The binder covers a largely hydrophobic surface of a STAS/SEC14 domain-containing protein, where helices rich in aromatic side chains flank part of a β-sheet. It is a 71-residue minibinder with three helices. All structures and effects on binding described here come from computational prediction, not measurement.

Target sequence: MIQILEQTEGNVIATKAIEKLATSDYNILLPILTNRLGNYNKLRWYFEMENFKGWELKAFWQDAKFDLKHANDFEKIAMVGEKKWQEWMAIFMRPFTNAEIKYFDSEERDTALAWIKS

Starting binder sequence: EIEEKIEKVMEKIWKIPEEADDDDPEEVVRKMQRRIQKVLKELREEHGFSPKEARRIGFAIGLLAFSGFPQ

Structure prediction before any mutation:
């Protein structure tokens, strides 16, 4: 399930992913992305994870090949997580995007919000 | 087709952490990166994808890899 957080403003999209993300979550997120890209060239994504179990593969295929055109429209991504392996995944992602990606522990949420706005 | 190729890569990527009991975490990350980059190269050379399109697919594959990591 995805939640759009109140810190969403301007070119910053603040989200919290809880457990598994599905097609309904894509249907919430993608219109927000497209609308904001109409007003800004590059976006910044605050992505907080709580008991995160990943993306449903079906939901990925249903939307991703039609909406992948925006995957390179990010300049900063803050990943906020509970697990050390999620930090390694942030490092892993760096060659596949032009965005600056930083991982923050859940205790560092305020630091992550300050960084994504800087 | 392309969907099948991506699914096969995801299956291989999800197995790397499982098989890496004694492996250096940096080595695990490099193995995963190499497998994705190989698929992206095939998409560019064999399927006519632009470098931008291949990078977008690599980003999506990376997000999916989170579901394969131990909690």
């Amino acid at each position: 399930m995805i939640q759009i957080l109140e810190q969403t403003e301007g070119n910053v999209i603040a989200t919290k992913a809880i457990e598994k993300l599905a097609t309904s979550d894509y249907n919430i997120l993608l219109p927000i992305l497209t609308n904001r890209l109409g007003n800004y060239n590059k976006l910044r994504w605050y992505f907080e994870m709580e008991n995160f179990k990943g993306w449903e593969l079906k939901a990925f295929w249903q939307d991703a090949k039609f909406d992948l055109k925006h995957a390179n429209d990010f300049e900063k991504i803050a990943m906020v997580g509970e697990k050390k392996w999620q930090e390694w995944m942030a490092i892993f992602m760096r060659p596949f995007t032009n965005a600056e990606i930083k991982y923050f522990d859940s205790e560092e949420r305020d630091t992550a919000l300050a960084w994504i706005k800087s | 087709e392309i969907e099948e190729k991506i699914e096969k890569v995801m299956e291989k990527i999800w197995k790397i952490p499982e098989e890496a009991d004694d492996d250096d975490p940096e080595e695990v990350v490099r193995k995963m990166q190499r497998r994705i980059q190989k698929v992206l190269k095939e998409l560019r050379e064999e399927h006519g994808f632009s470098p931008k399109e291949a990078r977008r697919i690599g980003f999506a594959i990376g997000l999916l890899a989170f579901s394969g990591f131990p909690q």

Each variant is built on the working design, the best so far, and compared with it. Replacements are always in the binder.

## Gln33 to Trp, Leu40 to Tyr

In helix 2, Gln33 hydrogen-bonds to the backbone of target Phe92, and both it and Leu40 touch target Phe96. The variant is predicted to impair binding. It has no reliable placement; two large rings may crowd this patch.

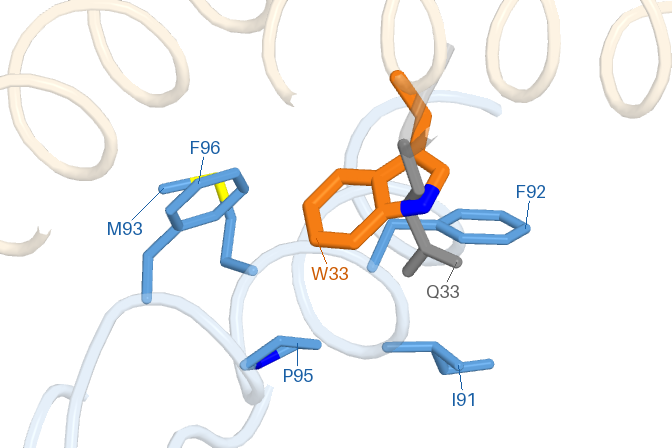
Gln33 to Trp near target Phe92, Pro95 and Phe96, with the old side chain gray, the new one orange and target residues blue. The close-ups each come from a single predicted structure, whose polar contacts are dashed; a bond that most other predictions lack is treated as absent in the text.

## Ile6 to Met, Glu7 to Arg

In helix 1, Ile6 rests against target Trp61, while Glu7 grazes Leu57 and Trp61. Together the replacements are predicted to impair binding. The arrangement becomes uncertain, so neither reshaped packing nor reversed charge can be singled out.

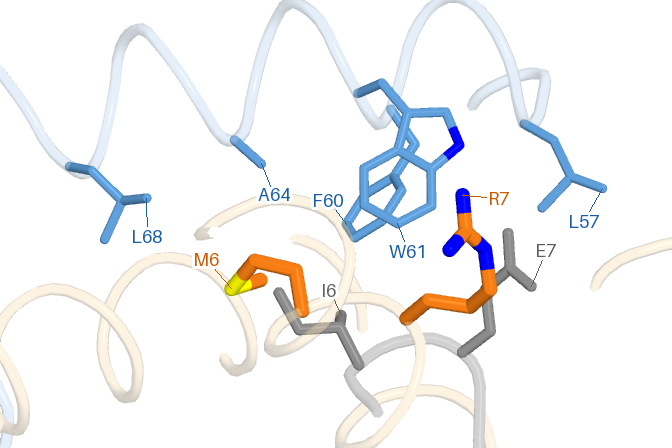
Ile6 to Met and Glu7 to Arg near target Leu57, Phe60 and Trp61.

## Leu40 to Phe

Leu40, which contacts target Phe96, changes alone here. Binding is predicted to be impaired. No dependable pose emerges, as with the earlier tyrosine, suggesting that a rigid ring fits this position poorly.

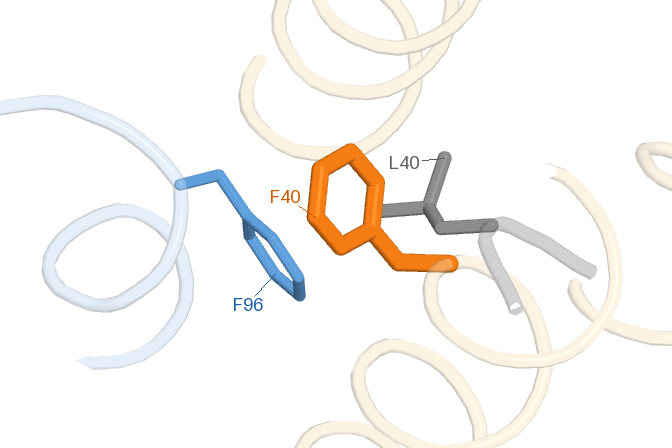
Leu40 to Phe, overlaid on the earlier pose beside target Phe96.

## Pro17 to Ala, Ala65 to Leu

Pro17 in helix 1 has no consistent target contact; Ala65 in helix 3 just reaches target Met89 and Phe92. This pair is predicted to improve binding greatly and enters the working design.

Ala17 now meets target Trp88, and Leu65 meets Met89. The binder shifts, bringing its Ile13 against target Met89 and Phe92 and its Trp14 against Trp85, while its Glu3 loses a salt bridge to Lys65. Removing proline may regularize helix 1, and leucine may fill a hydrophobic gap, but their contributions cannot be separated.

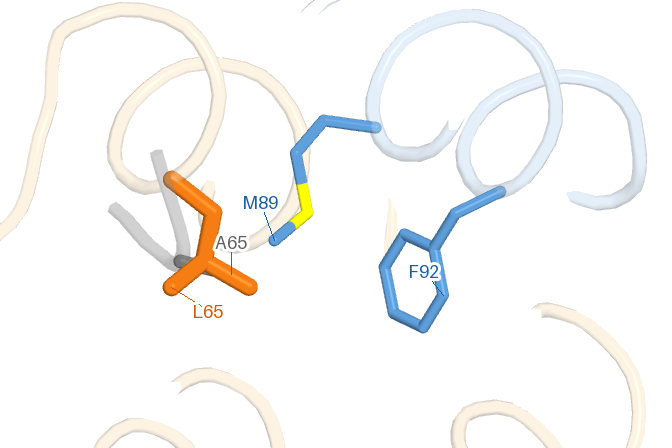
Ala65 to Leu beside target Met89 and Phe92.

## Ile36 to Phe, Phe66 to Arg

Ile36 touches target Phe92 and Phe96. Phe66, in helix 3, occupies a pocket whose lining includes target Phe47, Met49, Met79, Met89 and Tyr103. The prediction is that binding is severely impaired. The pose is unresolved; burying a charge in that nonpolar pocket is a plausible cause, though Phe36 may contribute.

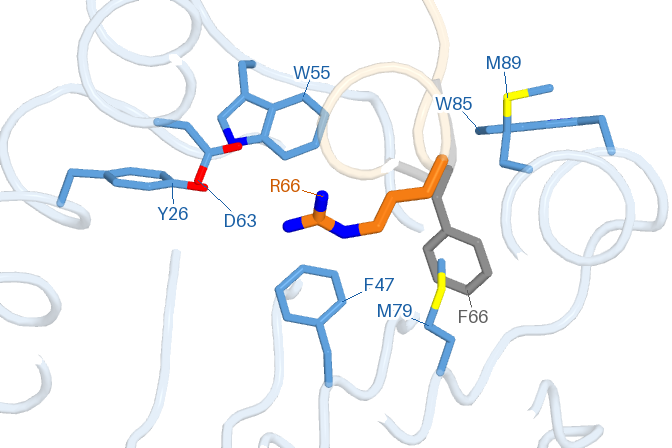
Phe66 to Arg near target Phe47, Met79 and Met89.

## Ala20 to Tyr

Ala20, in the loop after helix 1, lies against target Trp88. Tyrosine is predicted to impair binding sharply. No convincing complex forms, perhaps because there is room for little more than a methyl group.

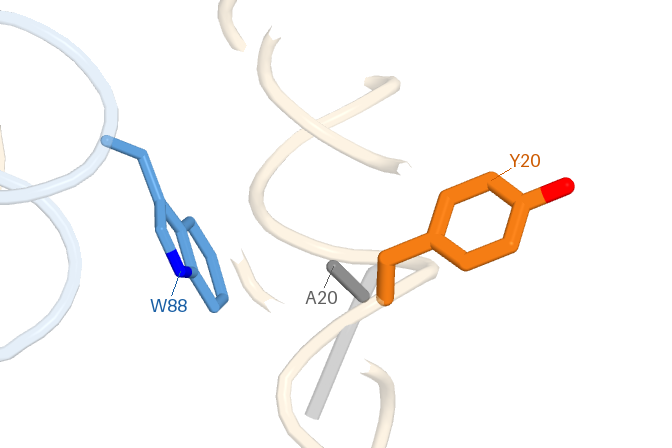
Ala20 to Tyr, overlaid on the earlier pose beside target Trp88.

## Phe59 to Trp, Ile61 to Thr

In helix 3, Phe59 sits among target Ala71, Ile77, Met93, Phe96 and Thr97, and Ile61 touches Phe92. The combination is predicted to impair binding. Trp59 keeps the same neighbours, but Thr61 loses steady contact, and binder Arg55 loses its hydrogen bonds to the target backbone. Reduced hydrophobic cover or an oversized ring could be responsible.

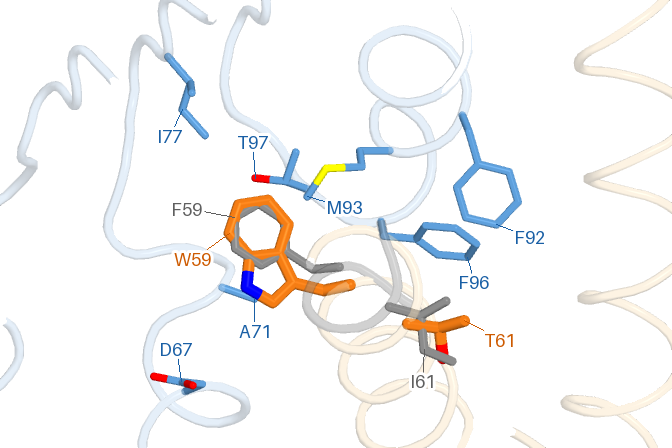
Phe59 to Trp and Ile61 to Thr near target Ile77, Phe92 and Met93.

## Gln33 to Arg, Leu64 to Ala

Gln33 bonds to the backbone of target Phe92; Leu64, in helix 3, contacts target Trp55 and Phe60. Predicted binding is essentially unchanged, and the working design stays as it is. Arg33 bonds to the backbone of target Ile91 instead, while Ala64 keeps both aromatic neighbours and adds a backbone hydrogen bond to Trp55. Losses elsewhere, including binder Ser67's bond to Trp55, may offset the gains.

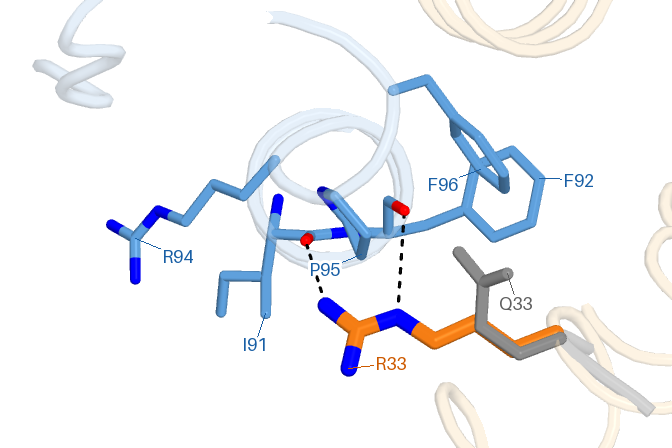
Gln33 to Arg near target Ile91, Phe92 and Pro95.

## Arg55 to His, Gly58 to Tyr

Arg55 in helix 3 hydrogen-bonds to target Asn98 and the backbone of Pro95 and Thr97. Gly58 brushes target Phe92 and Phe96. A large impairment of binding is predicted. The binder cannot be placed with confidence; histidine may fall short of those partners, and tyrosine may clash.

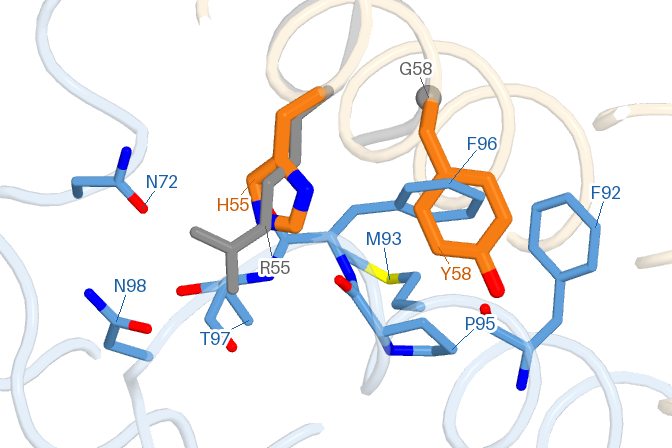
Arg55 to His and Gly58 to Tyr, overlaid on the earlier pose near target Phe92, Phe96 and Thr97.

## Leu64 to Ala, Ser67 to Gln

Leu64 lies against target Trp55 and Phe60, while Ser67, ending helix 3, hydrogen-bonds to target Gly54 and Trp55. The variant is predicted to improve binding, and both replacements are kept.

Gln67 reaches the backbone of target Leu21 and lies against Phe47 and Met49. Binder Ala64 and Gly68 make backbone hydrogen bonds to target Trp55, although Arg55 loses its bonds to target Pro95 and Thr97. Since the previous Ala64 variant brought no net gain, glutamine's longer reach may matter, but it is never tested alone.

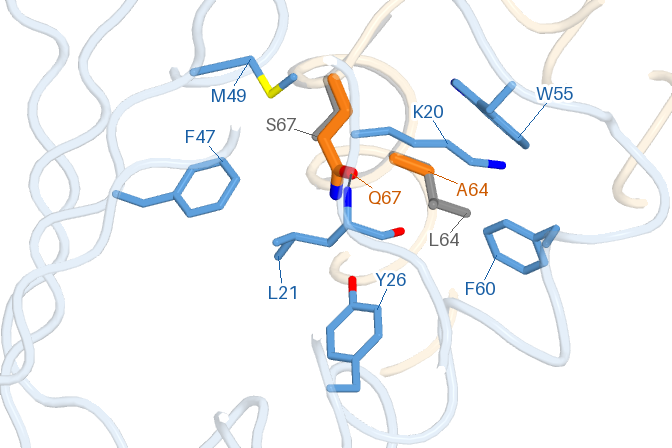
Ser67 to Gln and Leu64 to Ala near target Leu21, Phe47, Met49 and Trp55.

## Glu7 to Lys, Gly68 to Ala

Glu7 now touches target Leu57, and Gly68, in the C-terminal tail, bonds through its backbone to target Trp55. These replacements are predicted to impair binding heavily. No trustworthy pose remains. The tail may need glycine's conformational freedom, although both variants with a positive charge at position 7 also fare poorly.

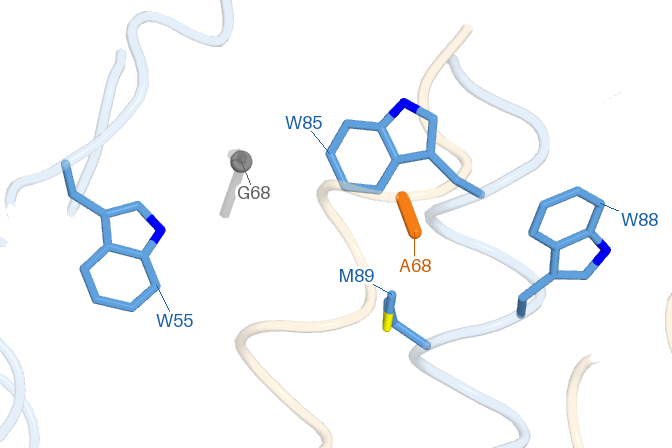
Gly68 to Ala, overlaid on the earlier pose near target Trp55 and Trp85.

## Asp23 to Glu, Pro70 to Leu

Loop residue Asp23 skims target Lys84; Pro70, in the tail, contacts target Trp55 and Leu57. Binding is predicted to be greatly impaired. The complex is poorly defined, possibly because the tail loses proline's rigidity, though Glu23 cannot be excluded.

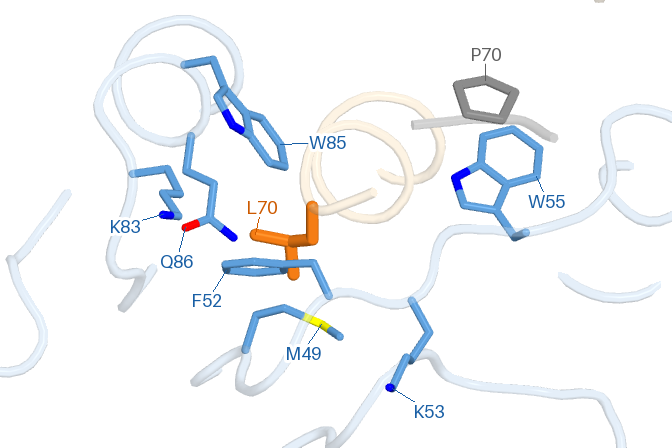
Pro70 to Leu, overlaid on the earlier pose near target Phe52 and Trp55.

## Phe59 to Tyr

Phe59 is surrounded by target Asp67, Ala71, Ile77, Met93 and Thr97. Adding just a hydroxyl is predicted to impair binding severely. The placement becomes unreliable. This mostly nonpolar pocket may accommodate a hydroxyl at the ring's tip even less readily than the earlier tryptophan.

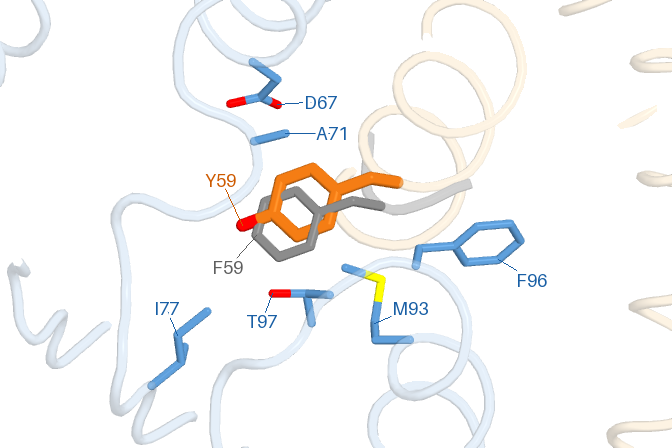
Phe59 to Tyr near target Asp67, Ile77 and Met93.

## Ala20 to Ile, Pro70 to Ile

Ala20 contacts target Trp88, and Pro70 contacts target Trp55 and Leu57. The two isoleucines are predicted to impair binding greatly. Without a credible pose, either could be responsible; the result echoes the earlier enlargement of Ala20 and removal of Pro70.

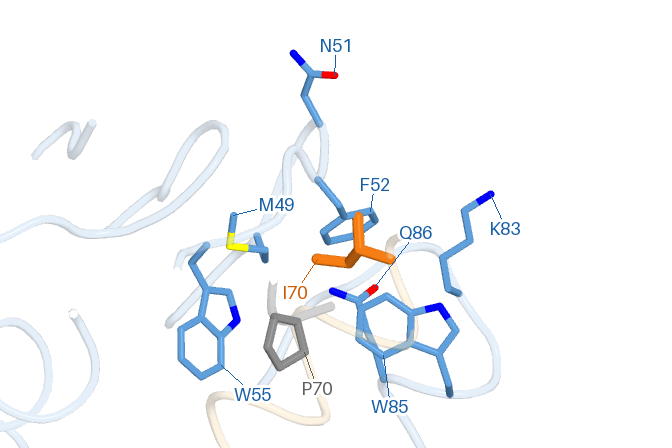
Pro70 to Ile, overlaid on the earlier pose near target Phe52 and Trp55.

## Gly58 to Leu

Gly58 makes only glancing contact with target Phe92 and Phe96. With leucine there, binding is predicted to be strongly impaired. As with the tyrosine variant, the pose is uncertain, suggesting that helix 3 passes too close to these rings to admit a bulky side chain.

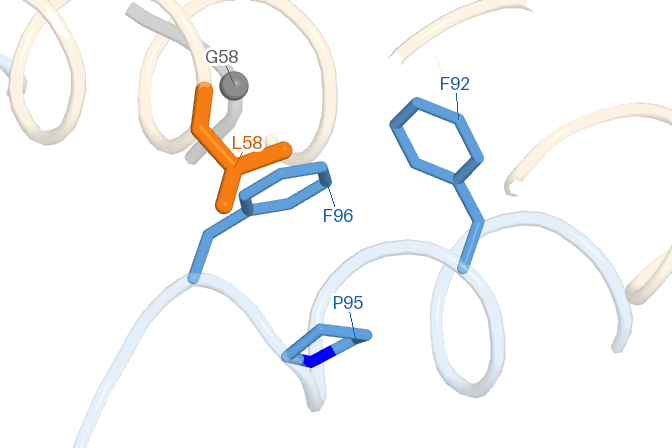
Gly58 to Leu, overlaid on the earlier pose near target Phe92 and Phe96.

## Glu11 to Met, Ile16 to Val

In helix 1, Glu11 grazes target Leu57, and Ile16 has no lasting target contact. The pair is predicted to improve binding and joins the working design. Met11 settles against Leu57, while Val16 remains out of steady contact. Binder Leu65 gains contact with target Trp55, and Gln71 a backbone hydrogen bond with Leu57. A nonpolar partner probably suits leucine better than a carboxylate does, though Val16 could help indirectly.

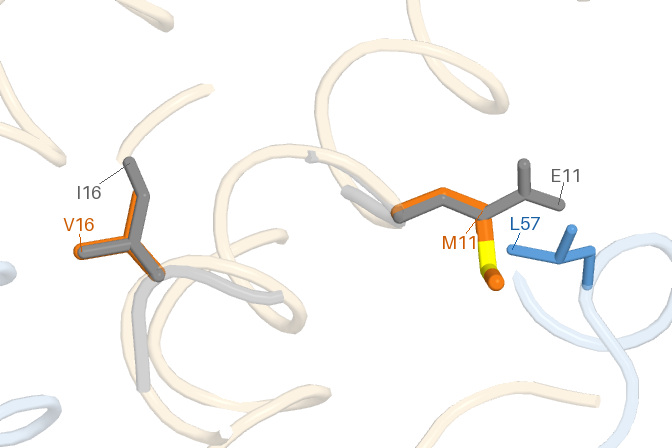
Glu11 to Met and Ile16 to Val, shown with target Leu57.

## Phe69 to Pro

Phe69, in the tail, touches target Lys53 and Gly54 and shares a backbone hydrogen bond with Trp55. Proline is predicted to improve binding and is retained. Pro69 preserves that bond and lies against target Phe52 and Gly54, while binder Ile61 regains contact with Phe92. Proline likely holds the tail in a shape that matches this target loop.

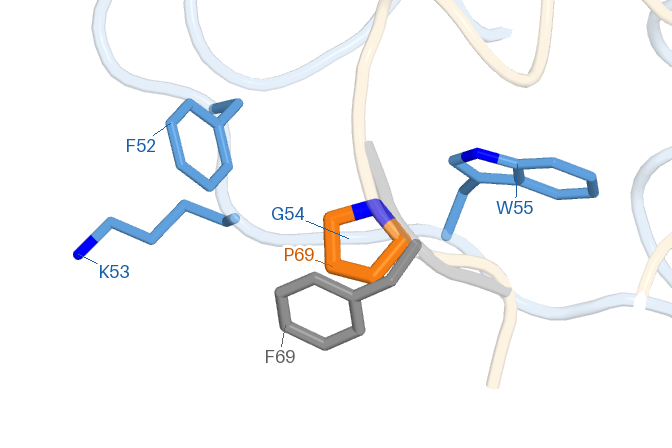
Phe69 to Pro beside target Phe52, Lys53, Gly54 and Trp55.

## What the predictions favor

The best design carries Met11, Val16, Ala17, Ala64, Leu65, Gln67 and Pro69. It has a confidently modelled interface and is predicted to bind far better than the starting design.

Final binder sequence: EIEEKIEKVMMKIWKVAEEADDDDPEEVVRKMQRRIQKVLKELREEHGFSPKEARRIGFAIGLALFQGPPQ

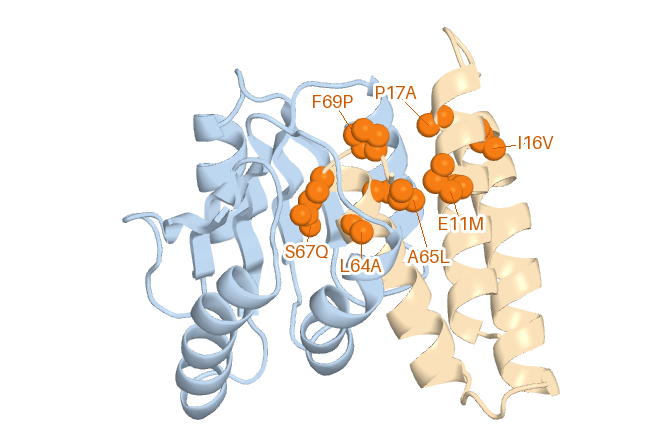
The final complex, with the target pale blue, the binder pale orange and side chains that differ from the start as orange spheres.

The predictions favor phenylalanine at binder positions 59 and 66, filling the target's pockets around Ile77 and Met93 and around Phe47 and Met79. Nonpolar side chains cover the target's exposed helices: binder Met11 meets Leu57, Ala17 meets Trp88, Leu65 meets Met89, and Ile61 meets Phe92. Polar groups suit sites with a partner, as where binder Gln67 reaches the backbone of target Leu21 and Glu7 pairs with target Lys58. A Gly68–Pro69–Pro70 tail follows the target's backbone around Trp55.

The predictions argue against bulk at binder positions 20 and 58, an aromatic ring at 40 and a hydroxyl on Phe59. More tentatively, because the evidence comes from paired replacements, they disfavor positive charge at 7 or 66 and the loss of Gly68 or Pro70.